# Designing a minibinder against a DUF1573 domain

The target was a DUF1573 domain-containing protein from the Bacteroidota/Chlorobiota group.

Target sequence: MNKWIFSLIVGIFFQINAFSQDSTQVIRDTIFAPDAPRITFTSNTFHFGNLKMGNSVSHTFEFTNTGKKDLKILSVQTSCNCTTTLLEKKIIRPGEKGRITVIYTPKPNQKNEQKKVILVISNAINKEELLYMTGFVEP

Starting binder: GVSEEELKEYEKYSFKRWFKVFREFKKQAAIDNGEEVELPDKPSDKDYDEFKKMFDENVEDIKEALAQ

All structures and outcomes were computed rather than measured, with each effect judged from a predicted interface.

## Helix 1 along the target's loops and strands

In trial 1, Arg17Tyr and Gln28Leu yielded a binder predicted to grip the target far less firmly than the starting design. Arg17 had formed salt bridges with target Glu128 and Glu129, and Gln28 had hydrogen-bonded to the backbone of target Lys115. The variant could not be placed reliably, so its contacts were unknown, and neither mutation could be blamed alone.

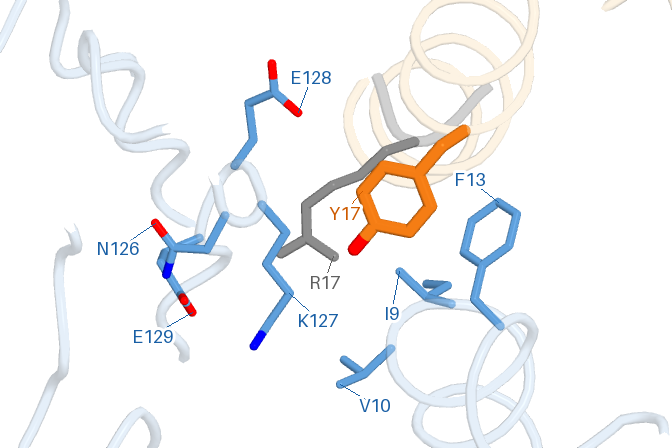
Arg17Tyr near target Asn126, Glu128 and Glu129, with the old side chain gray, the new one orange and target residues blue. Dashes in these pictures mark polar contacts in a single prediction; the description keeps to bonds found in a majority of the models.

Introducing Glu6Lys and Ala29Ser in trial 2 raised predicted binding. Glu6 had only grazed target Phe32, whereas Lys6 hydrogen-bonded to its backbone. Ser29 made lighter contact with target Ser79 than alanine had. Lysine can donate a hydrogen bond to a backbone carbonyl, which may have helped, but the mutations were not separated here. Both were carried forward into the parent sequence, the best design so far.

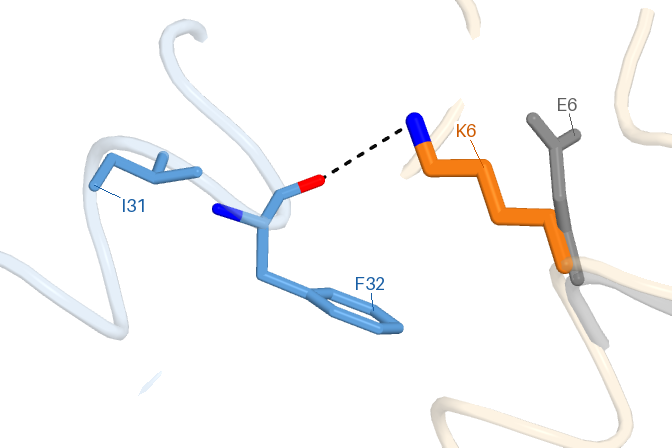
Glu6Lys beside target Ile31 and Phe32.

The binder carrying Ser14Arg and Arg17Asn, in trial 3, was predicted to outperform the parent sequence. Ser14 had lacked a consistent partner, and Arg17 by then only rested against target Asn126. Arg14 formed a salt bridge with target Glu128 and a hydrogen bond to the backbone of target Ser122, while Asn17 also hydrogen-bonded to Glu128. The positive charge was probably better placed a helical turn earlier. Both mutations were kept.

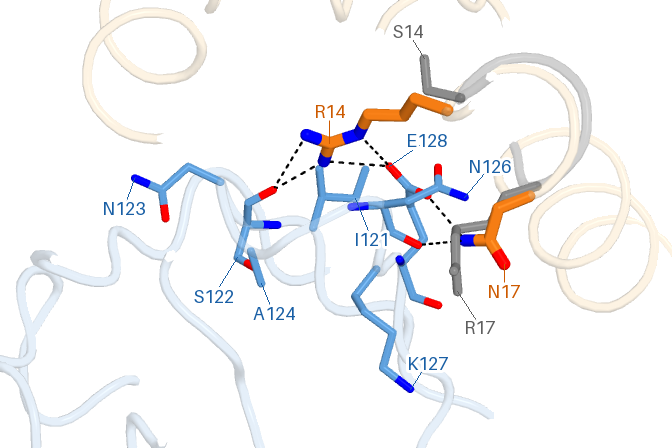
Ser14Arg and Arg17Asn with target Ser122, Asn126, Lys127 and Glu128.

In trial 4, Tyr13Glu made the design bind better in the prediction. Tyr13 had lain against target Arg28; Glu13 merely brushed target Lys127, which binder Arg14 now also contacted. An acid may suit these basic surroundings, though such light contact explained little. Glu13 joined the parent sequence.

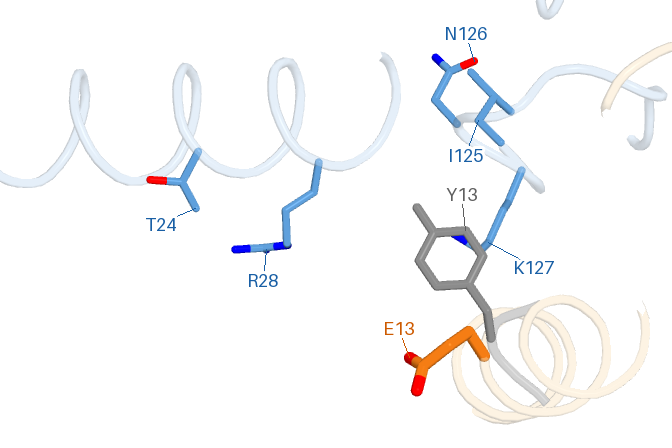
Tyr13Glu near target Arg28 and Lys127.

## Around target Phe32, Ser79 and Lys69

Under Tyr10Leu and Val21Asn, in trial 5, predicted affinity fell steeply. Tyr10 had touched target Phe32 and Ile125 and hydrogen-bonded to the Ala124 backbone; leucine retained only Ile125. Asn21 kept valine's contact with target Leu130 and bonded to the Glu128 backbone, but binder Lys6 and Arg14 lost their original hydrogen bonds. Either the missing ring or a polar group beside Leu130 could have been responsible, and the pair was dropped.

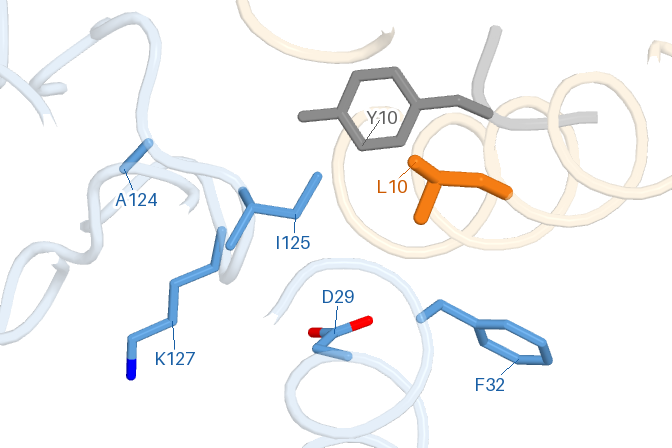
Tyr10Leu with target Phe32, Ala124 and Ile125.

Trial 6, Lys6Phe with Asp32Tyr, produced a much weaker modelled grip and was discarded. Asp32 had hydrogen-bonded to target Ser79 and formed a salt bridge with Lys116. The bulky, neutral tyrosine only skimmed target Gln114 and Lys116, Phe6 scarcely reached target Phe32, and the binder shifted. The rings apparently could not replace the polar contacts at the two ends of the helix.

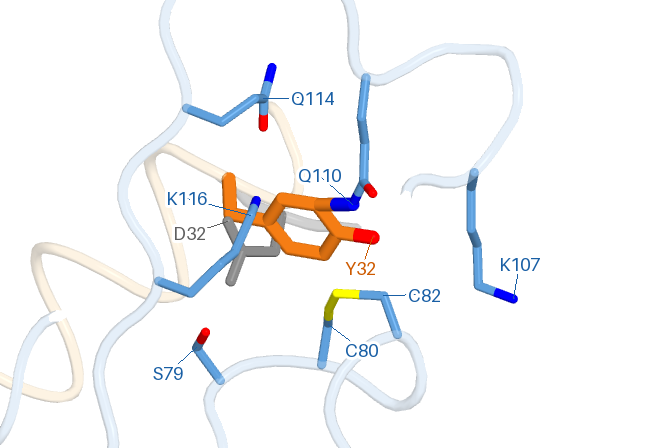
Asp32Tyr near target Ser79, Cys80, Gln114 and Lys116.

Introducing Lys6Ile and Glu64Trp in trial 7 left predicted binding about the same, so the parent sequence stood. Ile6 touched target Phe32 without lysine's hydrogen bond. Trp64 preserved the bond to target Lys69, which used the binder's backbone, and added packing against target Lys69 and Asp70. A loss and a gain may have cancelled, or both positions may have been tolerant.

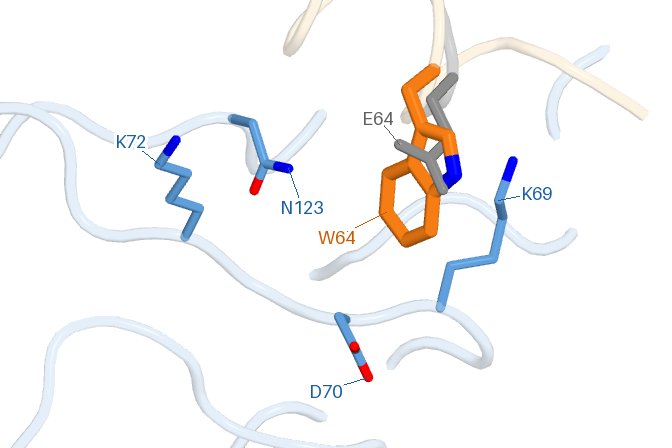
Glu64Trp beside target Lys69 and Asp70.

With Gln28His and Leu66Ala, the trial 8 binder was predicted to fall far short of the parent sequence, and was set aside. His28 still met target Lys115 and Val117 but lost glutamine's contact with Ser79 and its bond to the Lys115 backbone. Ala66 touched target Ala33 instead of Phe32, and the binder moved. A rigid ring may not have matched glutamine's reach, while alanine offered less nonpolar surface than leucine.

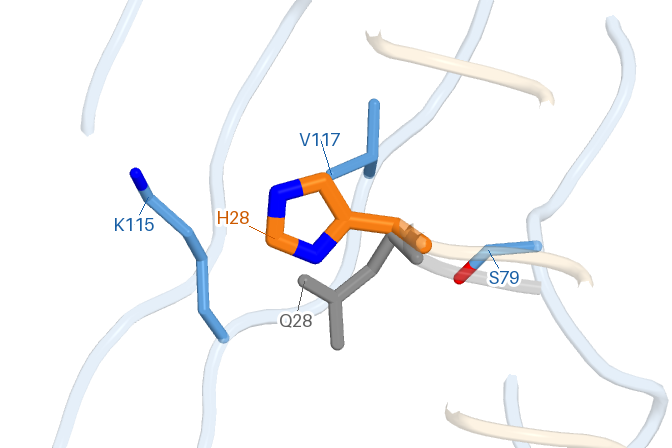
Gln28His with target Ser79, Lys115 and Val117.

## Target Glu128 and the Lys115 strand

In trial 9, Arg14Phe alone made computed binding far worse. The ring lay against target Ile121, Lys127 and Glu128, but could supply neither the salt bridge to Glu128 nor the hydrogen bond to the Ser122 backbone. This suggested that the site rewarded charge and hydrogen-bond donors more than bulk. Arg14 stayed.

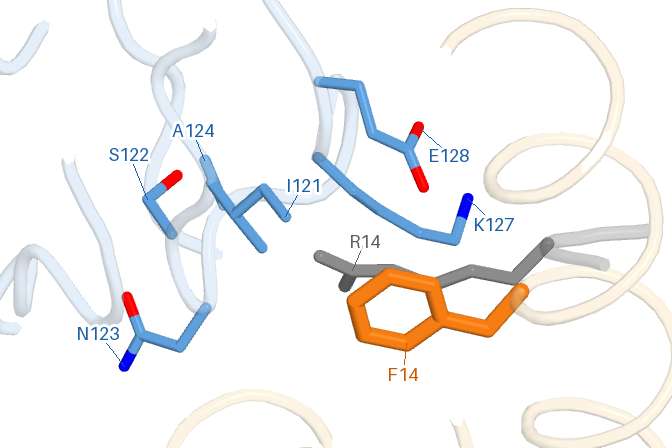
Arg14Phe among target Ile121, Ser122, Lys127 and Glu128.

Under Gln28Lys and Asp32Val, in trial 10, expected affinity dropped sharply, and neither was kept. No dependable arrangement of the complex emerged. The old side chains had made polar contacts with target Ser79, Lys115 and Lys116, so adding a positive charge and removing a negative one beside those lysines plausibly caused repulsion.

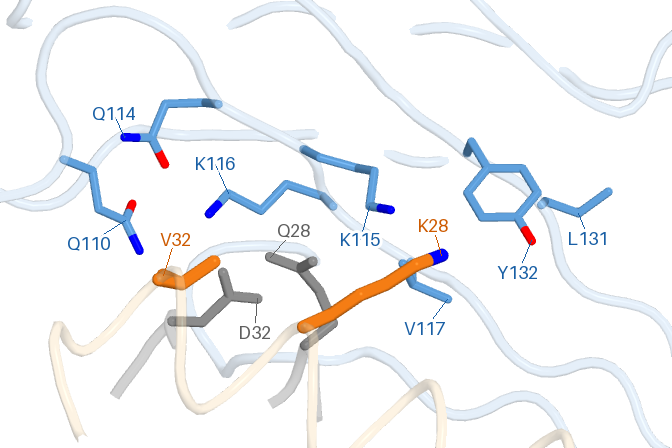
Gln28Lys and Asp32Val, overlaid on the earlier design's pose, near target Lys115, Lys116 and Val117.

Glu24Tyr and Phe25Val, in trial 11, gave a binder predicted to hold the target far less firmly. Tyr24 traded glutamate's hydrogen bond to target Tyr132 for one to Lys115 and broadened its packing. Phe25 had spanned target Gln77, Thr78, Ser79 and Leu119, but valine reached only Leu119. The binder repositioned, and its new contacts apparently did not make up for the old ones. The pair was rejected.

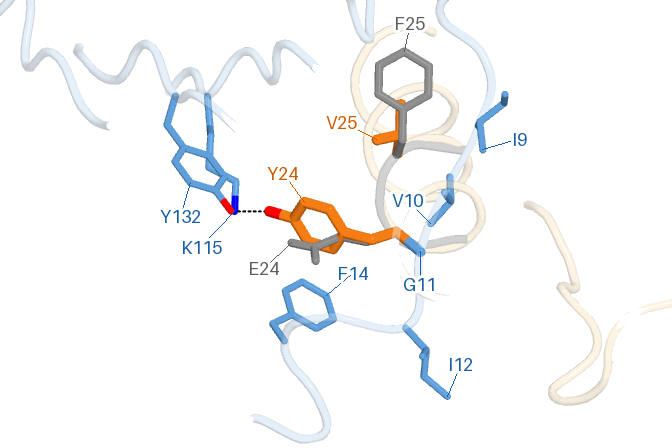
Glu24Tyr and Phe25Val near target Gly11, Lys115 and Tyr132, with the old binder overlaid on the new pose.

## Helix 1 near target Phe32 and Arg28

Introducing Lys6Glu in trial 12 lowered predicted binding, so lysine was retained. This reversion preserved contact with target Phe32 but removed the hydrogen bond to its backbone, supporting a role for Lys6 in trial 2. Since isoleucine had been tolerated alongside Trp64 without that bond, glutamate's negative charge may also have mattered.

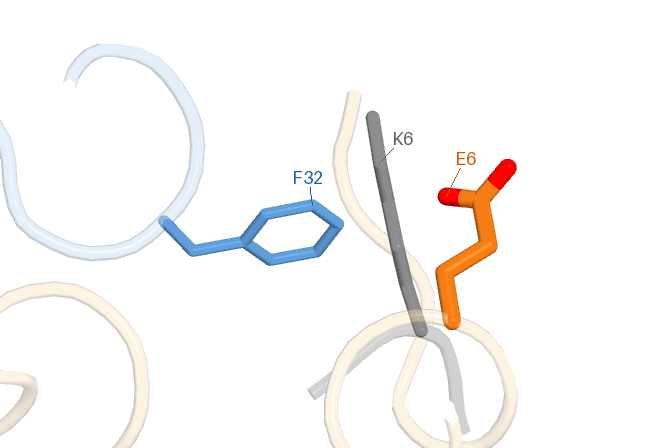
Lys6Glu beside target Phe32, with the old binder overlaid on the new pose.

The trial 13 variant, carrying Arg14Ser and Asn17Glu, greatly underperformed the parent sequence in modelled binding and was not adopted. Ser14 found no lasting partner, and Glu17 paired with target Arg28 instead of bonding to Glu128. The binder shifted, and its Lys6 left target Phe32. Stripping the acidic Glu128 of both polar partners was a likely cause.

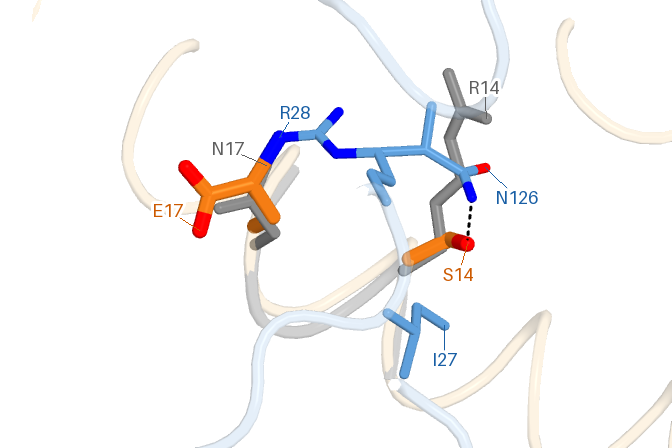
Arg14Ser and Asn17Glu near target Ile27, Arg28 and Asn126, with the old binder overlaid on the new pose.

In trial 14, Glu13Phe and Phe22His made predicted binding much worse, and both were dropped. Phe13 settled against target Arg28, as tyrosine once had, while His22 maintained the contact with target Leu119. The contacts changed too little to explain so large a loss, although the missing charge or a more polar ring beside leucine could have contributed.

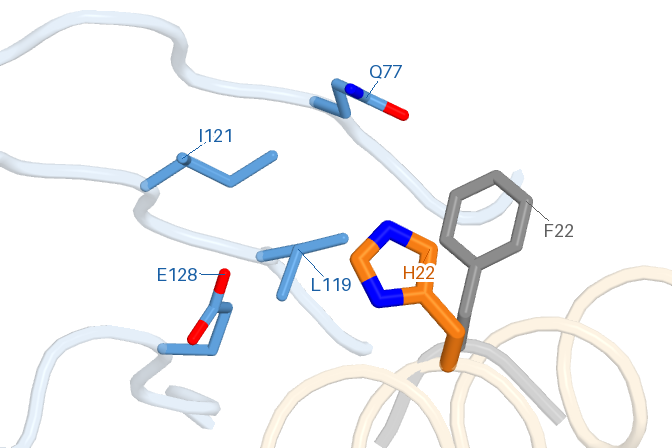
Phe22His with target Gln77, Leu119 and Ile121.

## Helix 2 and its neighbours

Under Met54Val and Leu66Phe, in trial 15, computed affinity moved far downward. Met54 had reached target Ile121, whereas the shorter valine made no stable contact. Phe66 added target Ala33 to leucine's contact with Phe32, but binder Tyr10 lost its packing on Phe32 and Lys6 its hydrogen bond there. Lost reach or crowding may have been responsible; neither mutation was kept.

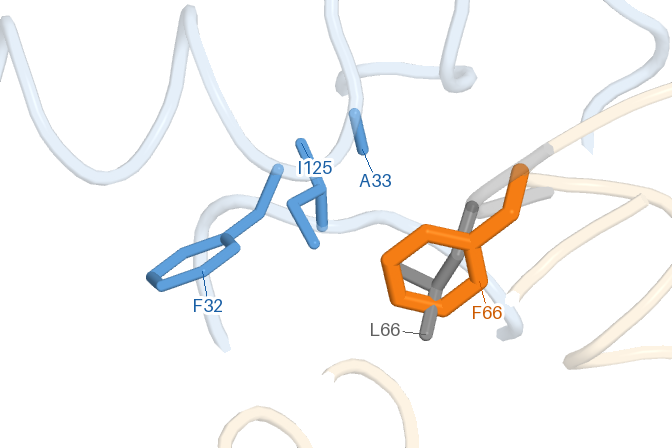
Leu66Phe near target Phe32, Ala33 and Ile125.

Arg14Gln and Ala65Leu, in trial 16, yielded a far weaker predicted grip, leaving the parent sequence unchanged. Neutral Gln14 only brushed target Ile125, Lys127 and Glu128, without arginine's salt bridge or hydrogen bond. Leu65 met target Ala36 and Ile125 instead of Pro37, and the binder was displaced. The result agreed with trial 9, though added bulk at position 65 could also have hurt.

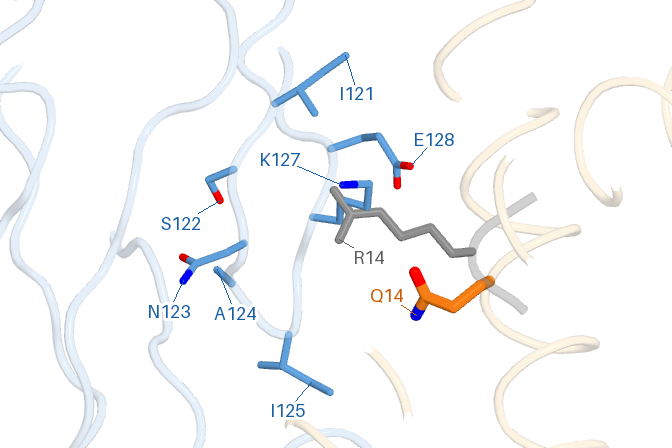
Arg14Gln with target Ser122, Ile125, Lys127 and Glu128.

## The whole interface

The best design came from trial 4 and carried Glu6Lys, Tyr13Glu, Ser14Arg, Arg17Asn and Ala29Ser. It was predicted to bind far better than the start, with a confidently modelled interface.

Final binder: GVSEEKLKEYEKERFKNWFKVFREFKKQSAIDNGEEVELPDKPSDKDYDEFKKMFDENVEDIKEALAQ

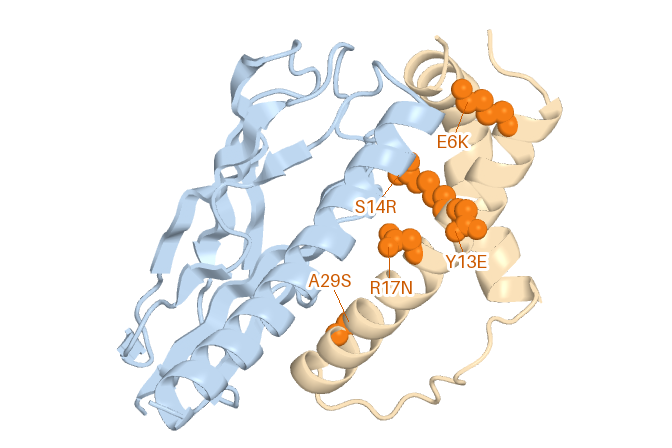
The final complex, with the target pale blue, the binder pale orange and side chains that differ from the start as orange spheres.

The predictions favored well-placed charges on the binder's helix 1. Single mutations gave the clearest evidence: arginine over phenylalanine at 14, facing target Glu128 and the Ser122 backbone; lysine over glutamate at 6; and glutamate over tyrosine at 13.

Paired mutations suggested, less securely, keeping binder Asn17 beside target Glu128, and binder Gln28 and Asp32 against target Ser79, Lys115 and Lys116. They also favored the binder's existing packing residues: aromatic Tyr10, Phe22 and Phe25, nonpolar Val21, Met54 and Leu66, and small Ala65. Position 64, which bonded through its backbone, appeared more permissive.

The predictions argued against removing the charge at 14, making the binder more positive beside target Lys115 and Lys116, and giving up salt bridges for aromatic bulk.